Mutations in a minibinder against a Cardinium ankyrin repeat protein

The target, an ankyrin repeat domain-containing protein from the Cardinium endosymbiont of Dermatophagoides farinae: MMGAVGYNNEPAVEFVLTRAPEVDLKDSNGQTALIMAVHGDIDERIVKHLLDHDADPCIKDKSQNTARFYAEEENNKKPSEKVSSVIAMLDTAIAERYPKTKKCPEA

The starting binder, 70 residues long: SSPLGQVLRAHPKQSAKALIVALNILALQEGKKSEDFQELLAFARKRAKKMSKKDSKRLRKAIRDIEASN

Modelled complex:
Amino acid sequence: MMGAVGYNNEPAVEFVLTRAPEVDLKDSNGQTALIMAVHGDIDERIVKHLLDHDADPCIKDKSQNTARFYAEEENNKKPSEKVSSVIAMLDTAIAERYPKTKKCPEA
Amino acid sequence: SSPLGQVLRAHPKQSAKALIVALNILALQEGKKSEDFQELLAFARKRAKKMSKKDSKRLRKAIRDIEASN
């Protein structure tokens, strides 16, 4: 079942991430790539690529919101297994960074 | 041809979200004048012509926003 992992349908993101080690740079709205990935139509493959390249799920944009906030907002509007999976990936990454609290620090 | 160009030719159906994320990363890391950014931008513009109206509009707006930022 080696092909089951699939040849990633989003290889441009993967290529760029292997060349761009500063994955957490913020745009003019304070948004990181991870925050952009969870807005609107969530793509769990993009979120996984970003987290695998050590994207920090606790960074806040100018509205003081993390990627998890936007994923939860989308799940409240339109629940799906895709969005639930993304929230689970974010929670795993948060717990890995802050194992005692399993929560992003207050800023 | 470039390594990015080879990836794009091998995988022509990149989603609007993937292109938006990749363009933003390149713009922030390498700048908007970099060869990789310009190549991906050209690909994204061509790809937008073949997407749904909704996805094309989203991608074109993201491109405008990236180009307007300094």

The site was a largely hydrophobic helical surface bordered by loops. The binder's first helix lay against target Pro11 and Phe15, while its second crossed target Ala12, Val13, Val16, Met36 and Ala37 and reached the loop around target Glu22. Its fourth helix approached target Asp41. All structures and outcomes here were computed, and no affinity was measured. Each mutant was compared with the parent, meaning the best design up to that point. Residues belong to the binder unless marked as the target's.

Leu4→Met/Glu30→Val left predicted affinity about the same. Methionine lay against target Phe15 as leucine had, and neither residue at position 30 held a steady contact. Gln29 gained a hydrogen bond to the backbone of target Ala20, without evident benefit.

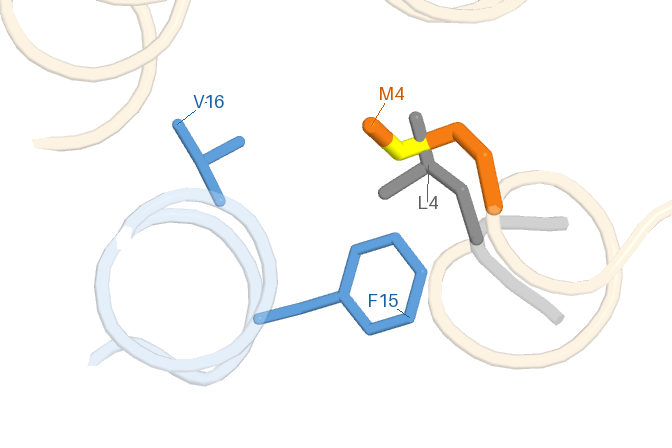
Leu4→Met near target Phe15 and Val16, with the old side chain in gray, the new one in orange and target residues in blue. Throughout, dashed lines are the polar contacts of just the one model drawn; the text follows the consensus of the predictions, so the two can differ.

Pro3→Ala/Leu4→Ile also made little difference to predicted binding. Both positions still touched target Phe15, suggesting that this ring accepted a range of nonpolar partners.

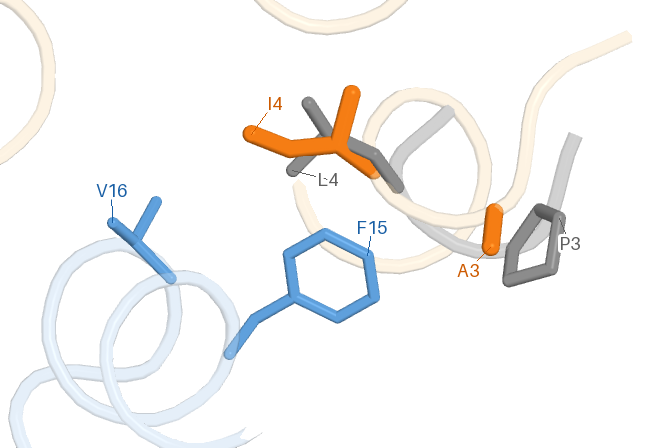
Pro3→Ala/Leu4→Ile near target Phe15 and Val16.

Ala18→Ile/Asp36→Asn was predicted to bind far more weakly. Alanine had only grazed target Glu10, Val13 and Ile46, whereas isoleucine pressed against them, and Ile25 lost contact with target Leu17. Position 36 remained at the fringe of target Phe15. The branched side chain may have crowded the second helix out of place, although the mutations were not tested separately.

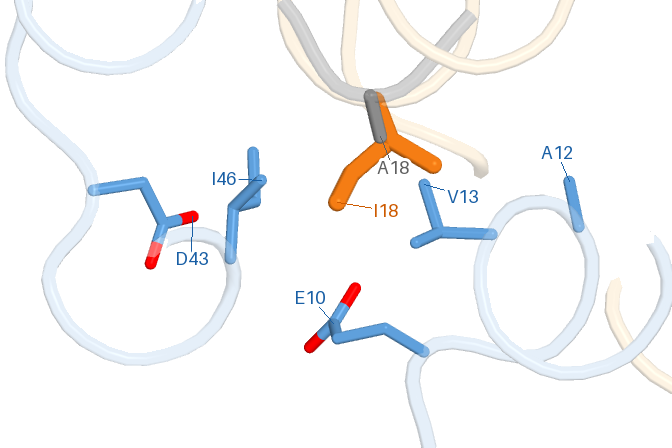
Ala18→Ile with target Glu10, Ala12, Val13, Asp43 and Ile46.

With Leu8→Ile/Arg58→His, predicted affinity was lower. Position 8 only brushed target Ala12 in either form, and Lys17 gained contact with target Asp43. Arg58 had formed a salt bridge with target Asp41, which the shorter, mostly neutral histidine scarcely reached. Losing that bridge was a plausible cause, though the change at position 8 could have contributed.

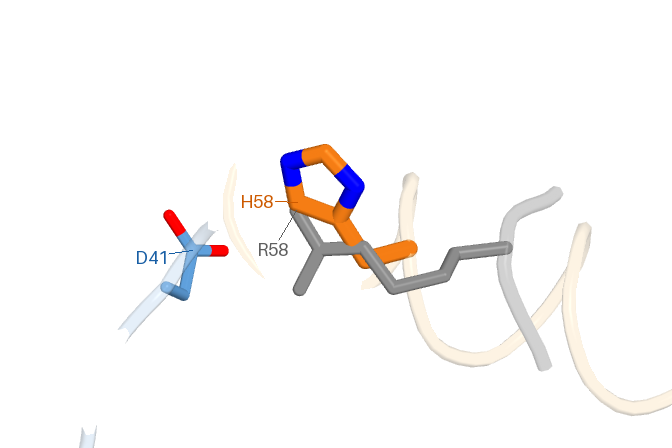
Arg58→His beside target Asp41.

Lys54→Arg was predicted to bind about as tightly as the parent. Arginine turned a glancing contact with target Asp41 into a salt bridge, which perhaps added little because Arg58 already paired with that carboxylate.

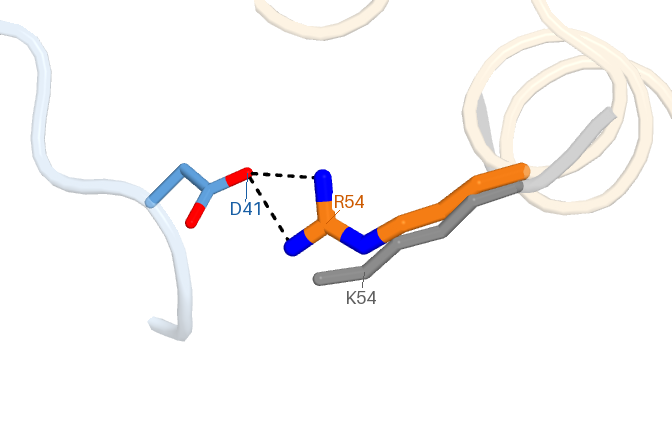
Lys54→Arg beside target Asp41.

Lys54→Glu likewise left predicted affinity essentially unchanged. Glutamate made no lasting contact with the target. Since either charge was tolerated, position 54 appeared to matter little.

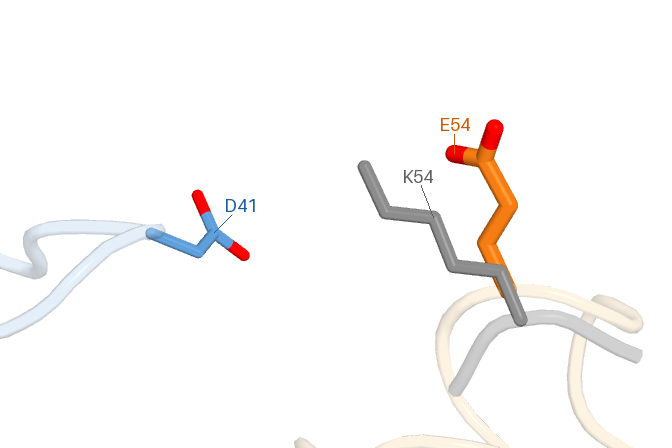
Lys54→Glu beside target Asp41.

Lys17→Asn/Arg58→Met was predicted to bind more weakly. Lysine had hydrogen-bonded to the backbone of target Met36 and His39 and rested against target Ile46. The shorter asparagine bonded to the backbone of target Asp41 instead, while methionine could not sustain the Arg58 salt bridge. Either loss could have accounted for the decline.

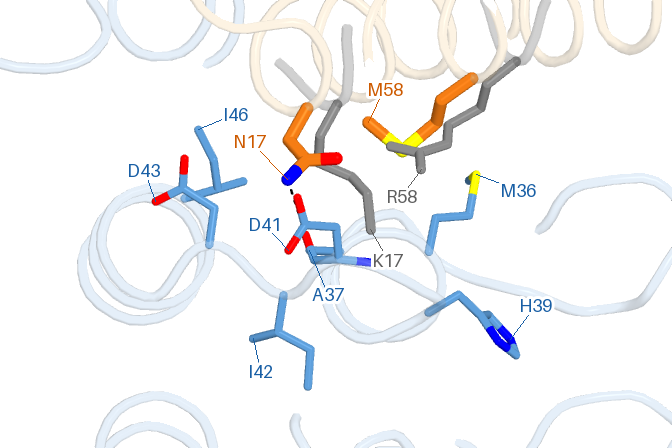
Lys17→Asn/Arg58→Met with target Met36, Ala37, His39, Asp41, Ile42, Asp43 and Ile46.

Gln14→Lys/Ser15→Gly lowered predicted affinity. Gln14 had touched target Pro11 and Ala12 and hydrogen-bonded to the latter's backbone, but lysine kept only the packing against target Ala12. Glycine gave up serine's faint contacts with target Glu10 and Asp43, and Ala22 lost target Val13. Both the missing contacts and a more flexible binder loop were possible causes.

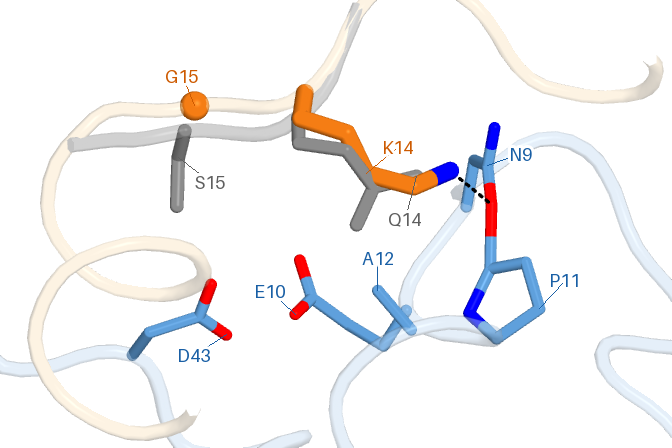
Gln14→Lys/Ser15→Gly with target Asn9, Glu10, Pro11, Ala12 and Asp43.

Ala22→Met was predicted to bind more tightly and became the parent. Methionine, in the second helix, kept alanine's contacts with target Ala12 and Val13 and extended to target Val16, probably filling hydrophobic space that a methyl group had left open. Val7 also gained target Ala12, and Gln29 bonded to the backbone of target Ala20. The improvement came even though Gln14 lost its contact with target Pro11 and its hydrogen bond to target Ala12.

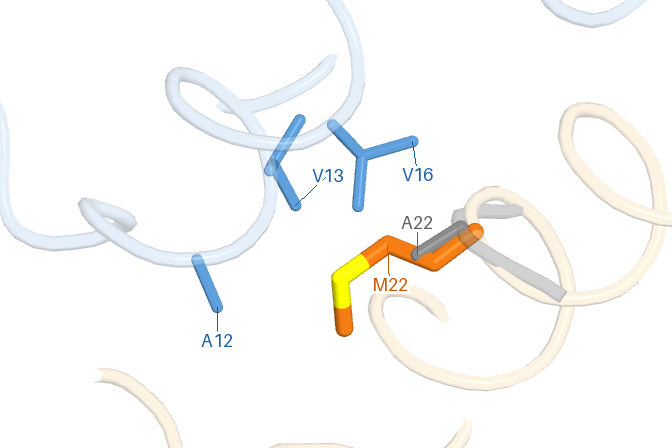
Ala22→Met with target Ala12, Val13 and Val16.

For Ser15→Thr/Gln29→Asn, predicted affinity was higher, and both mutations were carried forward. Where serine had made only marginal contact, threonine lay against target Tyr7 and Asn9 and hydrogen-bonded to the latter through both side chain and backbone. Nearby Lys13 engaged target Val5, Gly6 and Tyr7. Asn29 kept the hydrogen bond to the backbone of target Glu22, lost the one to target Ala20, and touched target Pro21 in place of target Leu25. Val7 lost target Phe15, and Lys17 lost target Ile46. The new pairing of binder and target loops seemed the likeliest benefit, but neither mutation was tested alone.

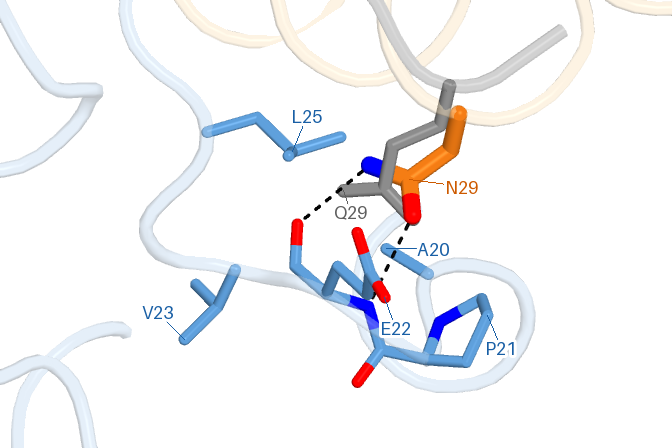
Gln29→Asn with target Ala20, Pro21, Glu22, Val23 and Leu25.

Gln6→Arg had no appreciable effect on predicted binding. Neither side chain at this position in the first helix made steady contact with the target.

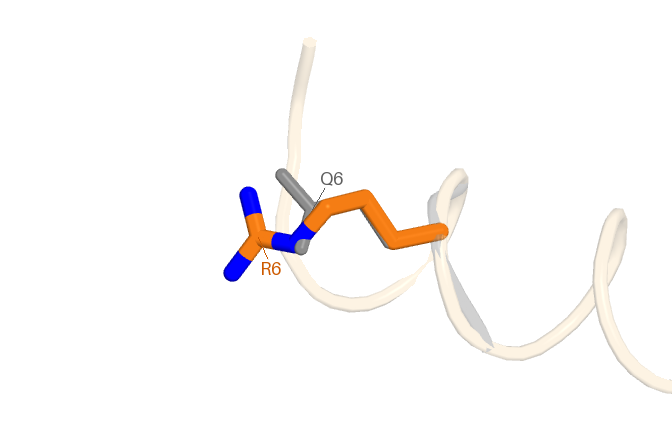
Gln6→Arg, with no target residue close enough to be drawn.

Lys17→Tyr/Asn29→Arg was predicted to bind far more weakly, and the complex could not be modelled with confidence. In the parent, Lys17 had bonded to the backbone of target Met36 and His39, and Asn29 to that of target Glu22. Replacing both may have removed a polar anchor from each end of the second helix, but the new contacts were too uncertain to interpret.

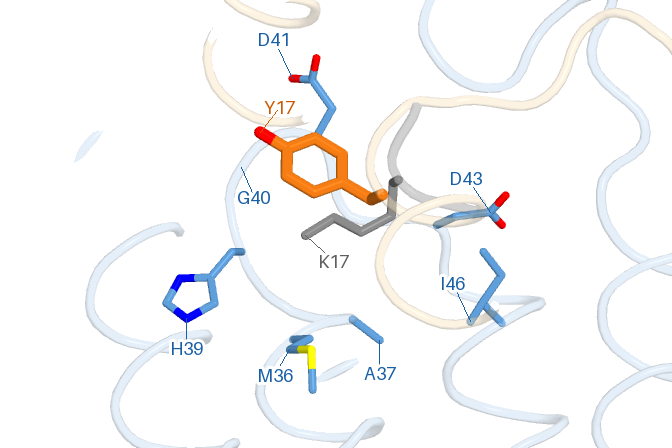
Lys17→Tyr with target Met36, Ala37, His39, Gly40, Asp41, Asp43 and Ile46.

Val7→Ile/Glu30→Leu raised predicted affinity and became the next parent. Isoleucine retained target Pro11 and Ala12 and restored the contact with target Phe15, presumably through its extra carbon. Position 30 only skimmed target Arg19 before and after. The contacts pointed to Ile7, although a contribution from Leu30 could not be excluded.

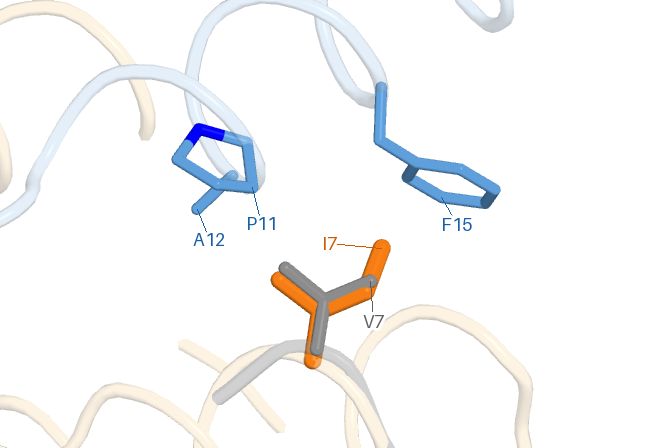
Val7→Ile with target Pro11, Ala12 and Phe15.

Ile25→Tyr gave about the same predicted affinity as the parent. Tyrosine kept isoleucine's contacts with target Val16 and Ala33, added target Leu17, Ala20, Glu22 and Val23, and hydrogen-bonded to the backbone of target Ala20. Leu30 also reached target Ala20, and Asp55 no longer sat close to the like charge of target Asp41. The contacts did not explain why this brought no gain, and Ile25 stayed.

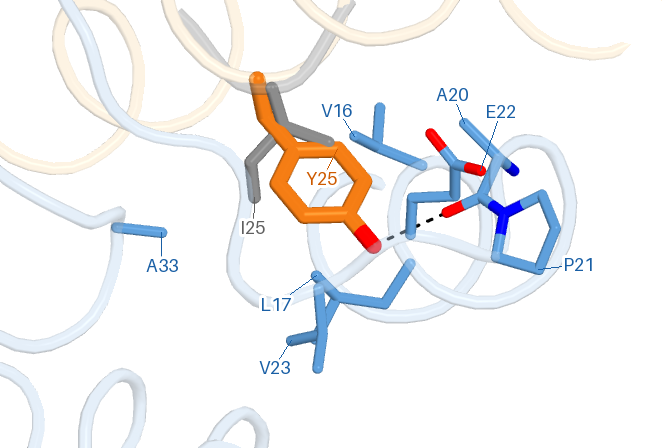
Ile25→Tyr with target Val16, Leu17, Ala20, Pro21, Glu22, Val23 and Ala33.

Predicted binding hardly changed with Lys33→Glu/Gln38→Arg. These positions, in a loop and the third helix, had no steady target contact before or after mutation.

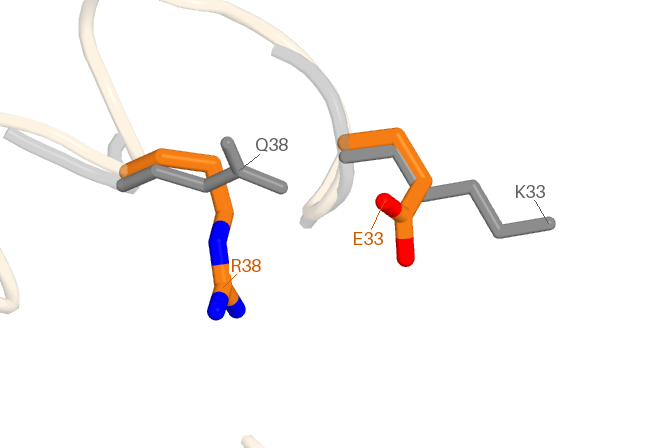
Lys33→Glu/Gln38→Arg, with no target residue near enough to be drawn.

Arg47→Glu was neutral for predicted affinity. The third helix lost its hydrogen bond from Arg47 to target Tyr7, while the backbone of Lys13 gained one with that of target Asn8. The arginine's bond was either dispensable or offset by the new one.

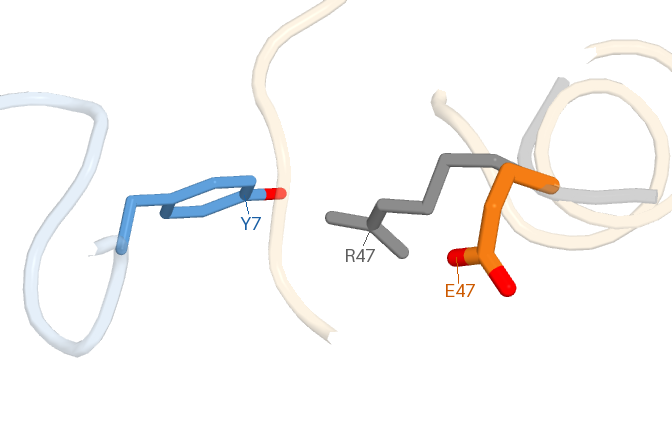
Arg47→Glu beside target Tyr7.

Lys13→Arg/Arg47→Gln was also predicted to bind about as well as the parent. Arg13 still lay against target Gly6 and Tyr7, but exchanged lysine's hydrogen bond to target Val5 for a backbone bond with target Asn8. Glutamine, like glutamate before it, let go of target Tyr7. The parent was retained.

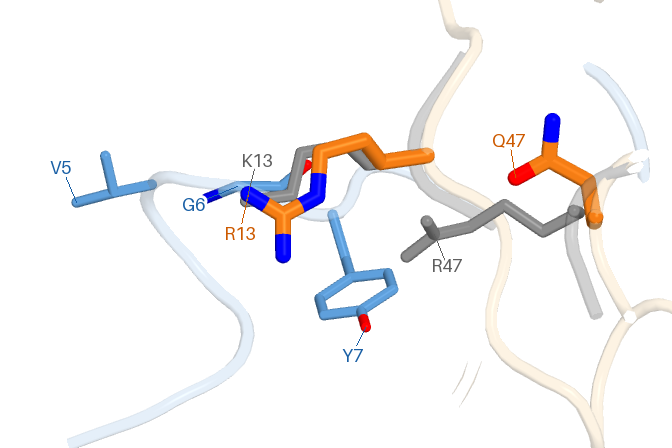
Lys13→Arg/Arg47→Gln with target Val5, Gly6 and Tyr7.

The best design carried Val7→Ile/Ser15→Thr/Ala22→Met/Gln29→Asn/Glu30→Leu. Its interface was modelled with confidence, and it was predicted to bind far more tightly than the starting binder.

Its sequence: SSPLGQILRAHPKQTAKALIVMLNILALNLGKKSEDFQELLAFARKRAKKMSKKDSKRLRKAIRDIEASN

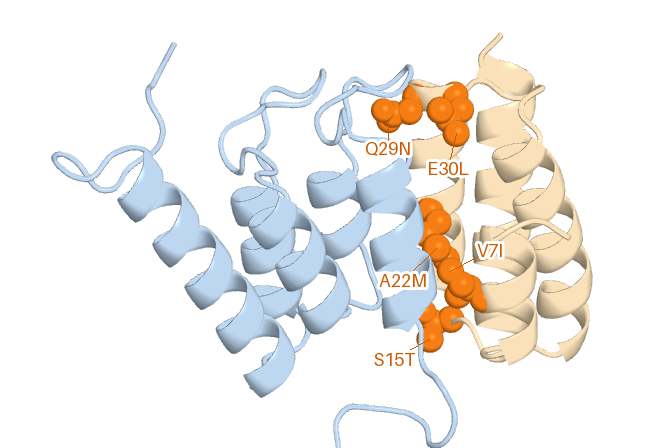
The final complex, with the target in pale blue, the binder in pale orange and the side chains that differ from the start as orange spheres.

The predictions favored nonpolar side chains sized to the target's helical surface. The clearest case was methionine at 22, against target Ala12, Val13 and Val16. Isoleucine at 7 spanned target Pro11, Ala12 and Phe15, while Val21, Ile25 and Leu26 covered target Ala37, Ala33 and Val16. Around this core, the favored design had polar groups matched to the target's loops and backbone: threonine at 15 for target Asn9, a long lysine at 17 for target Met36 and His39, and asparagine at 29 for target Glu22. Positions 3 and 4 accepted other nonpolar residues, and positions 6, 33, 38, 47 and 54 tolerated changes of charge.

The predictions argued against added bulk at 18, against replacing Lys17, and against lysine at 14 with glycine at 15, though each warning rested on paired mutations. The same caveat applied to removing Arg58, whose salt bridge with target Asp41 was no longer present in the final model. Extra contacts alone, as with Tyr25 and Arg54, were not enough to raise predicted affinity.